Scientist: The target is Arabidopsis thaliana SEED AND ROOT HAIR PROTECTIVE PROTEIN: YYGNEADPETGKLIPIAVEGIIKCKSGGKTYPIQGATARIACVKVDAYGNELVPISILSSKTDAKGYFIATIFPSQLRAGRTVTKCKTYLYKSPLADCDFPTDVNKGVRGQPLSTYRILQDKSFKLYWAGPFFYTSEPTYY

The starting antibody Fv, numbered sequentially along each chain, is: VH: QITLKESGPTLVKPTQTLTLTCTFSGFSVSSSRFRISWIRQPPGKALEWLALIYSKDSTENNPSLKSRLTVTKDTSKNQVVLTMTNMDPVDTATYYCARRDGFRGFEYWGQGTLVTVSS VL: DIQMTQSPSSLSTSVGDRVTITCRASQGVYFKFAWYQQKPGKAPKLLIYEVIDLQSGVASRFSGSGSGTDFTFTISSLQPEDVATYFCQQNFNPVMTFGQGTKLEIK

This is the structural model for those sequences.
Amino acid sequence: YYGNEADPETGKLIPIAVEGIIKCKSGGKTYPIQGATARIACVKVDAYGNELVPISILSSKTDAKGYFIATIFPSQLRAGRTVTKCKTYLYKSPLADCDFPTDVNKGVRGQPLSTYRILQDKSFKLYWAGPFFYTSEPTYY
Amino acid sequence: QITLKESGPTLVKPTQTLTLTCTFSGFSVSSSRFRISWIRQPPGKALEWLALIYSKDSTENNPSLKSRLTVTKDTSKNQVVLTMTNMDPVDTATYYCARRDGFRGFEYWGQGTLVTVSS
Amino acid sequence: DIQMTQSPSSLSTSVGDRVTITCRASQGVYFKFAWYQQKPGKAPKLLIYEVIDLQSGVASRFSGSGSGTDFTFTISSLQPEDVATYFCQQNFNPVMTFGQGTKLEIK
């Protein structure tokens, strides 16, 4: 399972970040969506390993190249709690003609965190998600 | 400021065709945010989604009713029209038009119009 | 079609009480899930979308939770104006379906 973990040297929980790309796929063309948002949802876990009510956050709005970022800080949890089983979802497209979500890379069902790198300062685990796509037509899943 | 209003007959005989009109205020059927559904509610029962009309007259109909439903738009009158053929007493319901914002849900609803199907 | 099953069908409780209503979908609907309030003779009013997100202008005593197929709607402290029928909705696929509703009354 992927979530925030303690730094083995300090014992403090390491924040996790998720970055990814959101694009429009319409009329045989693919282009980035500026201003879209993703949702990161995780299961909360208490000090005994029991699963609790989930936590959810929204990403930043995507930039002109379609990139978003979302960060879960340990301060967003009560003491002794961590997160696990985090997934990334499409949340909103600002494009009225491209706002039907697709499930490419599990954008509707939720993409589990998998690939990450540790930033040089050891402050964050940075996960990659997507690419995710919106389209101009209703989608069955 | 955005409002929707349903209009049409309140009584229809079995086998007749029902035509309902949804008239908008505060936005245009020509808008890129155009997304209108027809939804009905039989007395005391669950809501049932009937159809969606979206960009450039593209439509989706509830498969259980697909052959009976036609949804069109009239840009000159800023209206959407539902046509439902071969009405039956089981089709007695309050009919709503509603607009949703993306996939968030139906934020704007008309007041609804009760259509009774009886001889 | 995705069937939405609500429980209970009716509920009678006192002002100030916590109210809980559940909805089960016949398959996973993920975050494509909403709750509505409907008062007699009125159109439905959207309360909660994306399982947990409160619609603008909706009182903070209303909340939603759940995942997968099981979803819960909560009123933290029932107010007299909350007497209504409440129902869930999935919008996971284009054929949207609604729960049959829960009538909420005050003792």
């Amino acid at each position: 399972y992927y979530g925030n973990e303690a730094d083995p040297e300090t014992g403090k929980l390491i924040p996790i970040a998720v970055e990814g790309i959101i694009k429009c796929k319409s009329g045989g063309k693919t282009y980035p969506i500026q201003g879209a948002t993703a949702r990161i949802a995780c299961v909360k876990v208490d000090a005994y390993g029991n699963e609790l009510v989930p936590i959810s956050i929204l990403s930043s709005k995507t930039d002109a190249k379609g990139y978003f970022i979302a960060t879960i800080f340990p301060s967003q949890l009560r003491a002794g709690r961590t997160v696990t089983k985090c997934k990334t979802y499409l949340y909103k497209s600002p494009l009225a003609d491209c706002d039907f979500p697709t499930d490419v890379n599990k954008g509707v069902r939720g993409q589990p965190l998998s690939t990450y790198r540790i930033l040089q300062d050891k402050s964050f685990k940075l996960y990659w998600a997507g690419p995710f796509f919106y389209t101009s037509e209703p989608t069955y899943y | 400021q955005i409002t929707l209003k349903e209009s049409g007959p309140t009584l229809v005989k079995p086998t007749q065709t029902l035509t309902l009109t949804c008239t908008f205020s505060g936005f245009s059927v020509s808008s890129s945010r155009f997304r209108i559904s027809w939804i009905r509610q039989p007395p005391g029962k669950a809501l049932e989604w009937l159809a969606l009309i979206y960009s450039k007259d593209s439509t989706e109909n509830n498969p259980s009713l697909k052959s009976r439903l036609t949804v069109t738009k009239d840009t000159s009158k800023n209206q959407v029209v539902l046509t439902m053929t071969n009405m039956d007493p089981v089709d007695t319901a309050t009919y709503y038009c509603a607009r949703r914002d993306g996939f968030r849900g139906f934020e704007y609803w008309g007041q609804g119009t009760l259509v009774t199907v009886s001889s | 079609d995705i069937q939405m099953t609500q429980s209970p069908s009716s509920l009678s409780t006192s002002v100030g009480d916590r109210v809980t209503i559940t909805c089960r979908a016949s398959q996973g609907v993920y975050f494509k899930f909403a709750w509505y309030q409907q008062k007699p003779g009125k159109a439905p009013k959207l309360l909660i979308y994306e399982v947990i997100d409160l619609q603008s202008g909706v009182a903070s005593r209303f909340s939603g939770s759940g995942s997968g197929t099981d979803f819960t709607f909560t009123i933290s402290s029932l107010q007299p104006e909350d007497v209504a029928t409440y129902f869930c909705q999935q919008n996971f696929n284009p054929v949207m379906t609604f729960g049959q509703g829960t009538k909420l009354e005050i003792k």

Colleague: All structures and binding effects here are predictions from modelled interfaces, not measurements.

Scientist: What do heavy-chain S32→V, Y54→I and G102→K do?

Colleague: They are predicted to weaken binding greatly. Heavy-chain Y54 originally rests against target F100, E137 and P138, while S32 and G102 only graze the target. Losing the ring may matter, but the variant cannot be placed reliably, so the cause stays open.

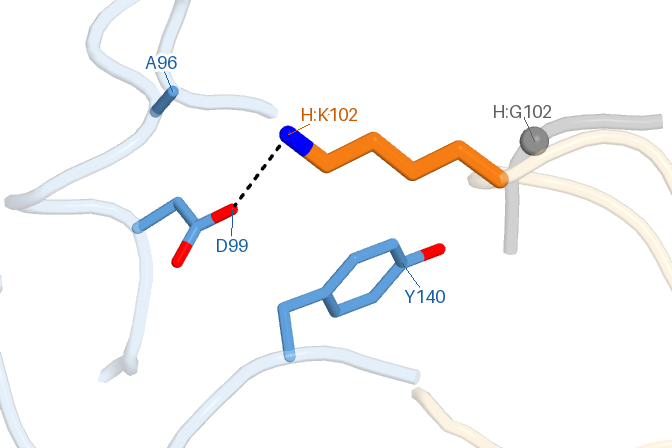
Heavy-chain G102→K near target A96, D99 and Y140, with the old binder overlaid on the new pose, the old side chain gray, the new orange and target residues blue. Each close-up shows one of several predicted models, with close polar atoms joined by dashes; the description keeps to bonds found in a majority of the models.

Scientist: What about heavy-chain R35→I and G102→Y with light-chain F92→M?

Colleague: Predicted binding is sharply reduced, with no dependable pose. Heavy-chain R35 forms a salt bridge to target D99 that isoleucine cannot make, and light-chain F92 lies against target V108 and Y141. Either loss, or the added bulk at heavy-chain 102, could contribute.

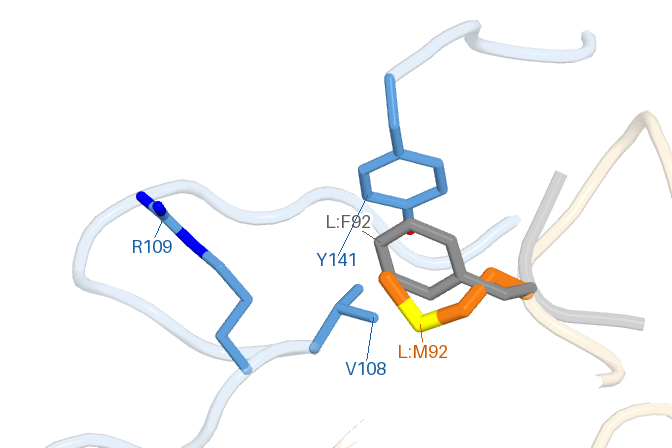
Light-chain F92→M beside target V108, R109 and Y141.

Scientist: And light-chain Y30→D, D53→E and F92→Y?

Colleague: The predicted effect is strongly negative. In the parent sequence, light-chain Y30 leans on target R109, and D53 bonds with target R39 and Y91. A longer acid might upset that geometry, but the variant's contacts are too uncertain to say.

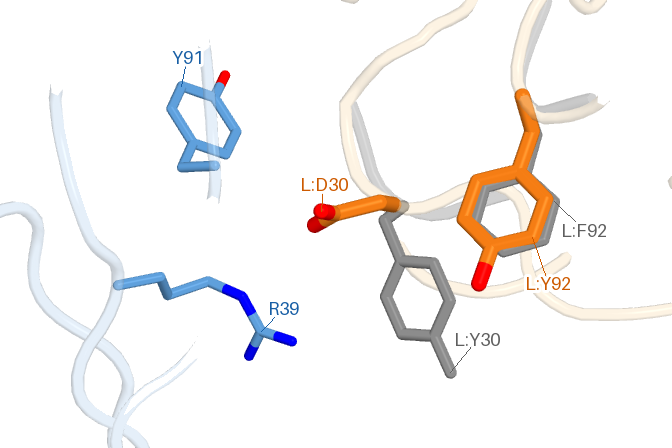
Light-chain Y30→D and F92→Y in overlay, with target R39 and Y91.

Scientist: What does light-chain F31→Y do alone?

Colleague: Predicted binding is essentially unchanged. Either ring covers target R39, A41 and Y89, so the hydroxyl seems tolerated without adding anything.

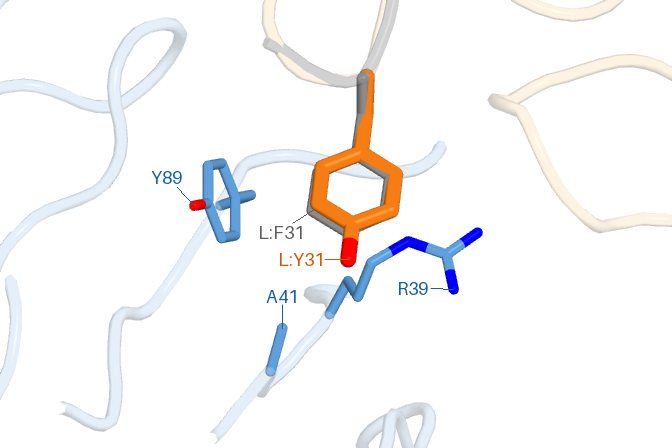
Light-chain F31→Y against target R39, A41 and Y89.

Scientist: Suppose it comes with light-chain I52→H and heavy-chain S32→R and F103→V?

Colleague: The predicted effect is about neutral. Light-chain H52 only brushes target R39, where isoleucine sat closely, and heavy-chain R32 stays peripheral. Heavy-chain 103 trades target D99, F100 and P101 for Y91.

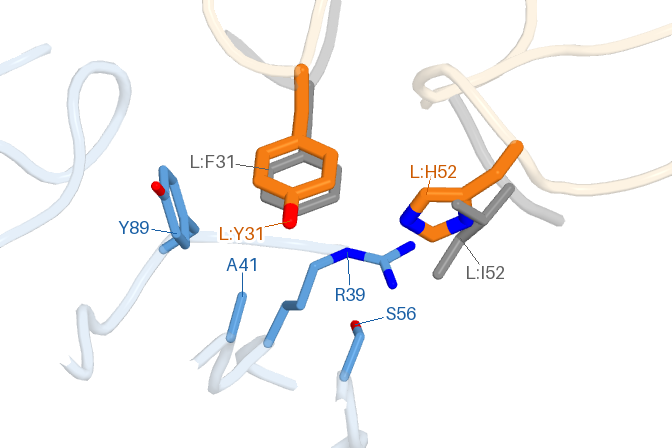
Light-chain F31→Y and I52→H with target R39, A41, S56 and Y89.

Scientist: How about light-chain Y30→E, Y49→V, F92→I and V95→F?

Colleague: Predicted binding stays about level. Light-chain E30 keeps target R109 and adds Y89, while light-chain I92 keeps target V108 but loses Y141. The other two positions hardly reach the target. Gains and losses may cancel, and the starting design remains the parent sequence.

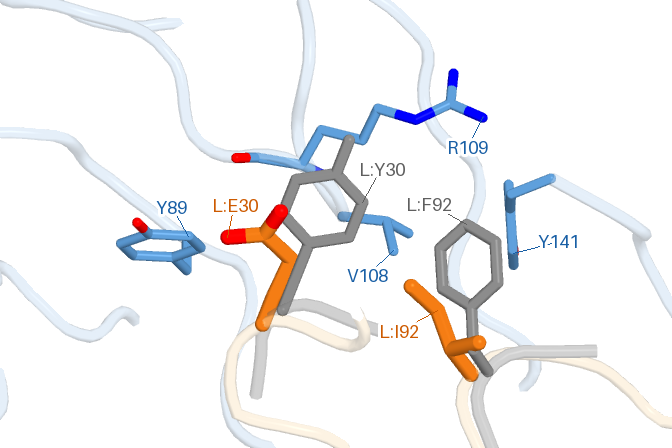
Light-chain F92→I and Y30→E among target Y89, V108, R109 and Y141.

Scientist: What happens with heavy-chain R33→D plus light-chain I52→L and F92→L?

Colleague: Predicted binding is improved, and this variant becomes the parent sequence. Heavy-chain D33 still meets target A96, while light-chain L52 eases away from target R39 and L92 retains only target Y141. The benefit may be indirect: heavy-chain S32 gains a hydrogen bond to target D97, and heavy-chain R35 one to the backbone of target A96. No single substitution can take the credit.

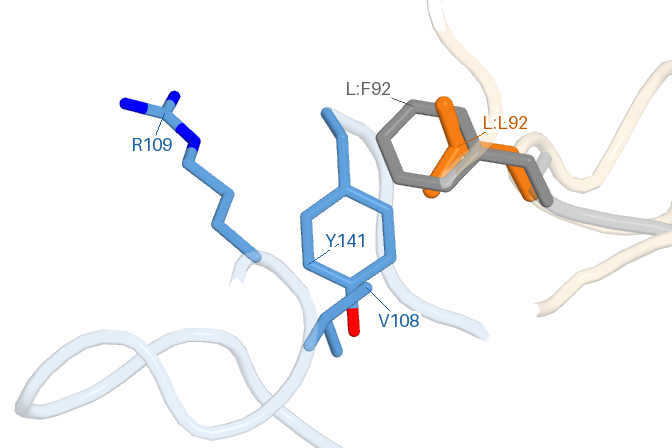
Light-chain F92→L beside target V108, R109 and Y141.

Scientist: From there, what about light-chain Y30→E, D53→S, L92→V and P94→I?

Colleague: They are predicted to weaken binding greatly. The pose shifts, and light-chain S53 loses the aspartate's salt bridge to target R39 and hydrogen bond to target Y91. New hydrogen bonds from light-chain E30 to target Y89 and from the light-chain V92 backbone to target Y141 apparently cannot compensate.

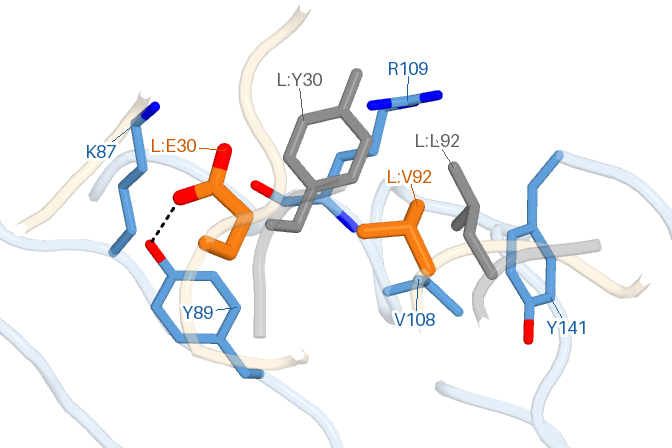
Light-chain Y30→E and L92→V with target K87, Y89, V108, R109 and Y141.

Scientist: And heavy-chain Y54→F, D101→N and F103→Y with light-chain P94→I?

Colleague: Predicted binding is much reduced. Heavy-chain 54 loses target E137, and light-chain 94 loses target T139 and Y140, leaving both on target P138 alone. Heavy-chain N101 and Y103 keep their predecessors' contacts, but hydrogen bonds to target D97, D99 and Y140 disappear elsewhere. These losses may add up.

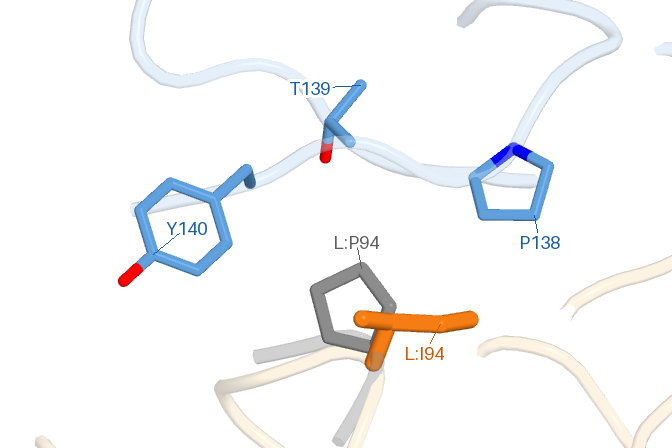
Light-chain P94→I alongside target P138, T139 and Y140.

Scientist: What does heavy-chain F103→Y do by itself?

Colleague: Its predicted effect is roughly neutral. Tyrosine keeps the contact with target K92, adds a hydrogen bond to it and reaches target Y91. Hydrogen bonds to target A96 and D97 are lost, perhaps offsetting the gain.

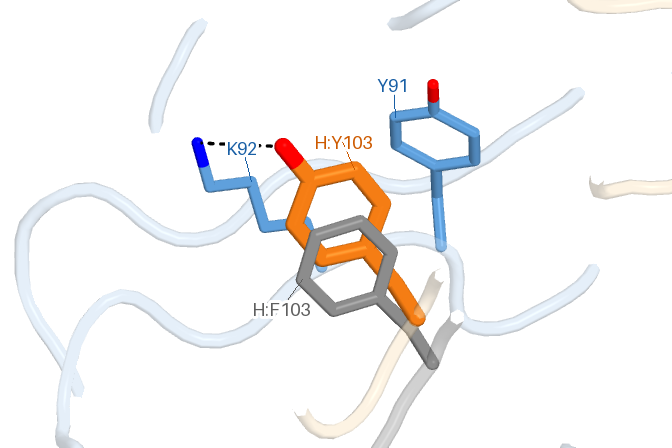
Heavy-chain F103→Y next to target Y91 and K92.

Scientist: And light-chain F31→W?

Colleague: Predicted binding is about the same. Tryptophan covers target R39, A41 and Y89 as phenylalanine and tyrosine do, suggesting that this patch accepts any of these rings without rewarding size.

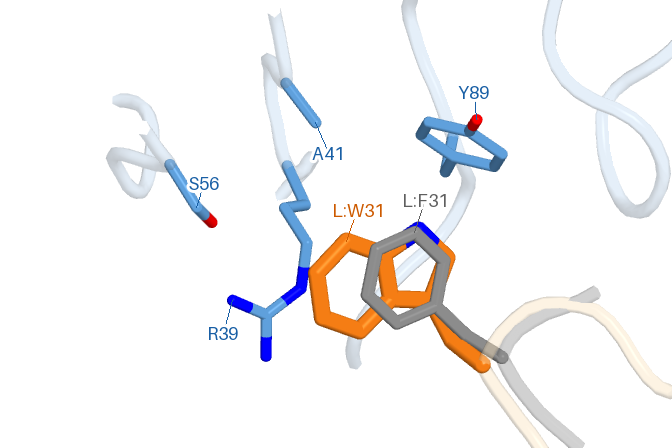
Light-chain F31→W with target R39, A41, S56 and Y89.

Scientist: What about light-chain E50→V?

Colleague: The predicted effect is strongly negative. Valine still touches target Y91, but neighbouring light-chain D53 loses its salt bridge to target R39, and heavy-chain D101 comes close to the like-charged target D99. The glutamate may help align the acidic light-chain loop with that arginine.

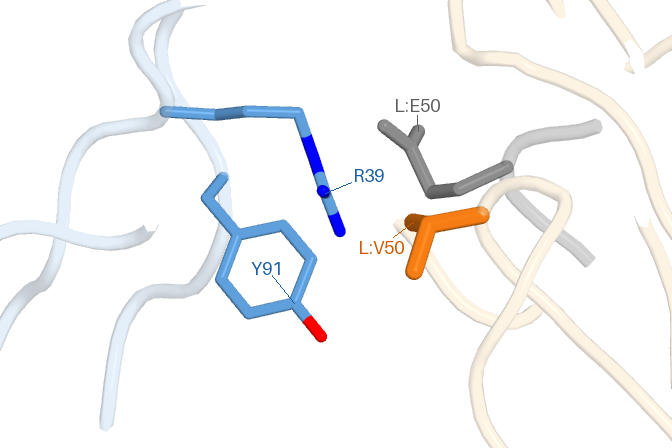
Light-chain E50→V near target R39 and Y91.

Scientist: How does heavy-chain R35→H fare?

Colleague: It is predicted to weaken binding severely, leaving no trustworthy pose. Arginine pairs with target D99, donates a hydrogen bond to the target A96 backbone and lies against target F100. Histidine, shorter and mostly uncharged, probably cannot supply that combination.

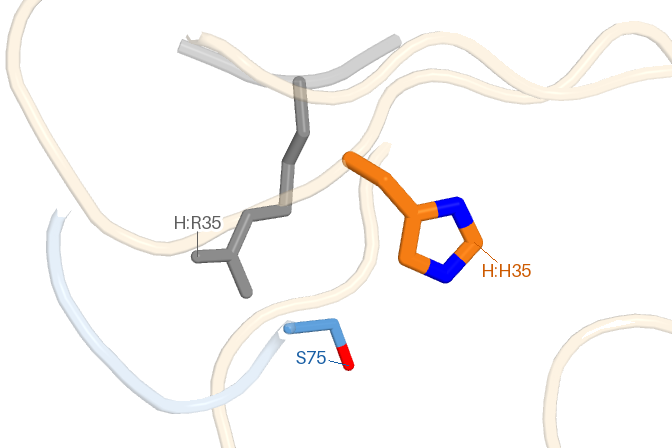
Heavy-chain R35→H, with the old binder overlaid on the new pose and target S75 drawn.

Scientist: And heavy-chain F103→V alone?

Colleague: Predicted binding is reduced. Valine keeps target K92 and adds Y91, so its own contacts don't explain the result. Heavy-chain S32 and D33 lose contacts with target D97 and A96, but similar losses accompany the neutral tyrosine variant. A ring may simply fit this parent sequence better.

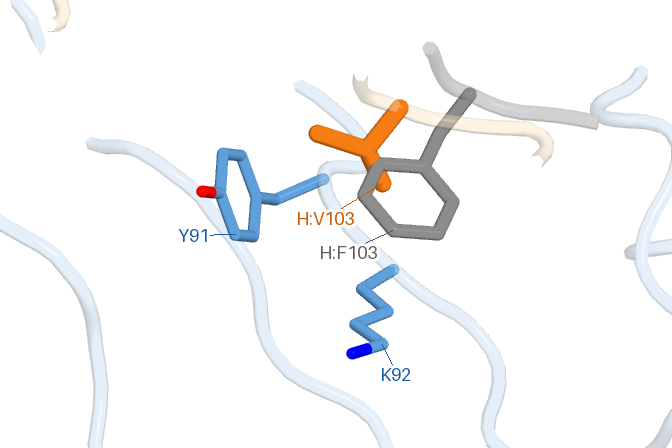
Heavy-chain F103→V next to target Y91 and K92.

Scientist: What does light-chain L92→Y do?

Colleague: It is predicted to strengthen binding slightly and joins the parent sequence. Where leucine meets only target Y141, tyrosine also reaches target V108 and hydrogen-bonds to R109. A ring with a polar tip seems to suit this partly hydrophobic, partly charged patch.

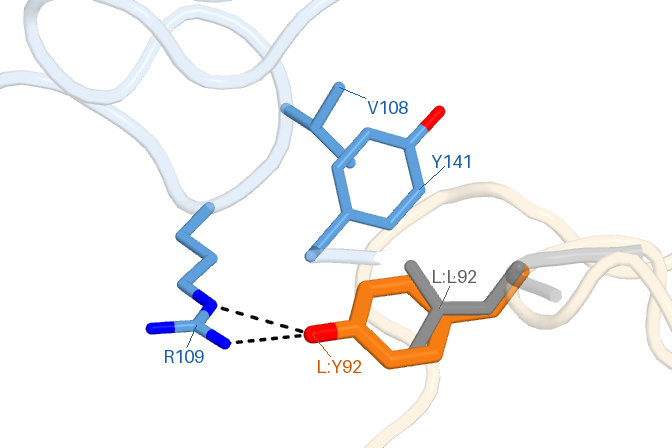
Light-chain L92→Y beside target V108, R109 and Y141.

Scientist: What about heavy-chain S32→A, G102→Q and F103→Y with light-chain P94→I?

Colleague: The predicted effect is slightly positive, and all four enter the parent sequence. Heavy-chain A32 gives up the hydrogen bond to target D97. Heavy-chain Q102 exchanges glycine's backbone hydrogen bond to target D99 for packing against D99 and F100, while heavy-chain Y103 adds target Y91 and a hydrogen bond to K92. Light-chain I94 spans target P138, T139 and Y140, where the parent's proline meets only the latter two. Broader packing may outweigh the lost bonds, though the contributions cannot be separated.

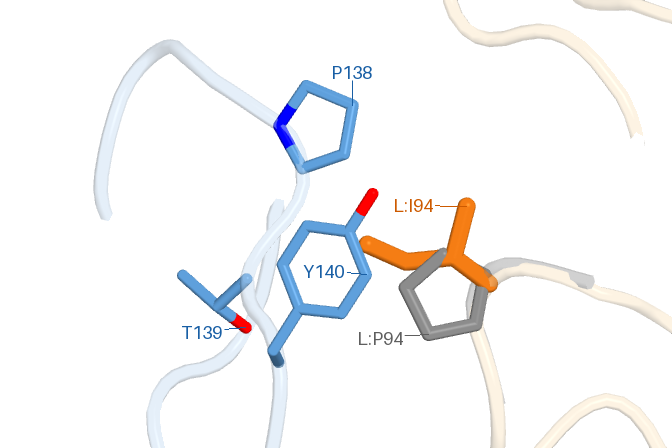
Light-chain P94→I alongside target P138, T139 and Y140.

Scientist: And heavy-chain Q102→I with light-chain K32→T and Y92→F?

Colleague: Predicted binding is greatly reduced, and the variant's placement is unreliable. Phenylalanine lacks the hydroxyl for bonding to target R109, threonine may not reach target V108 as lysine does, and isoleucine puts a nonpolar branch where glutamine meets target D99. Any of these could contribute.

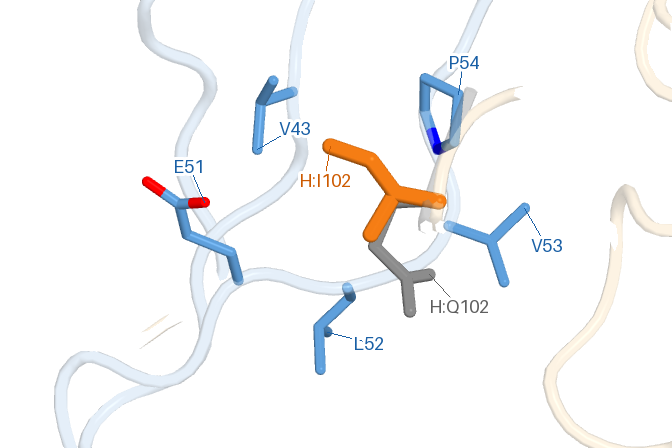
Heavy-chain Q102→I, with the old binder overlaid on the new pose near target V43, E51, L52, V53 and P54.

Scientist: Which design is best overall?

Colleague: The one carrying heavy-chain S32→A, R33→D, G102→Q and F103→Y with light-chain I52→L, F92→Y and P94→I. Its predicted binding is greatly improved over the start, and its interface is modelled with confidence.

Its sequence is: VH: QITLKESGPTLVKPTQTLTLTCTFSGFSVSSADFRISWIRQPPGKALEWLALIYSKDSTENNPSLKSRLTVTKDTSKNQVVLTMTNMDPVDTATYYCARRDQYRGFEYWGQGTLVTVSS VL: DIQMTQSPSSLSTSVGDRVTITCRASQGVYFKFAWYQQKPGKAPKLLIYEVLDLQSGVASRFSGSGSGTDFTFTISSLQPEDVATYFCQQNYNIVMTFGQGTKLEIK

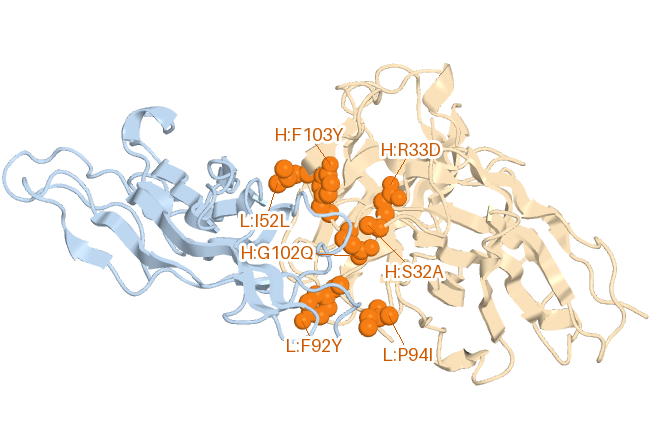
The whole final complex, with the target pale blue, the binder pale orange and side chains that differ from the start as orange spheres.

Scientist: So what does this target want from a binder?

Colleague: The predictions favor two charged anchors: heavy-chain R35 against target D99 and the A96 backbone, and light-chain E50 and D53 against target R39 and Y91. Single substitutions support the first two residues, whereas D53 changes only alongside others.

Around these anchors they favor aromatic packing: a ring at light-chain 31 over target R39, A41 and Y89, tyrosine at light-chain 92 for target V108, R109 and Y141, and a ring at heavy-chain 103 by target K92. With less direct evidence, they favor heavy-chain Y54 and Q102 around target F100, and light-chain I94 along target P138 to Y140, although that isoleucine also appears in much poorer variants.

They disfavor shortening or neutralizing the anchors, and they warn against assuming that conservative substitutions stay harmless in combination.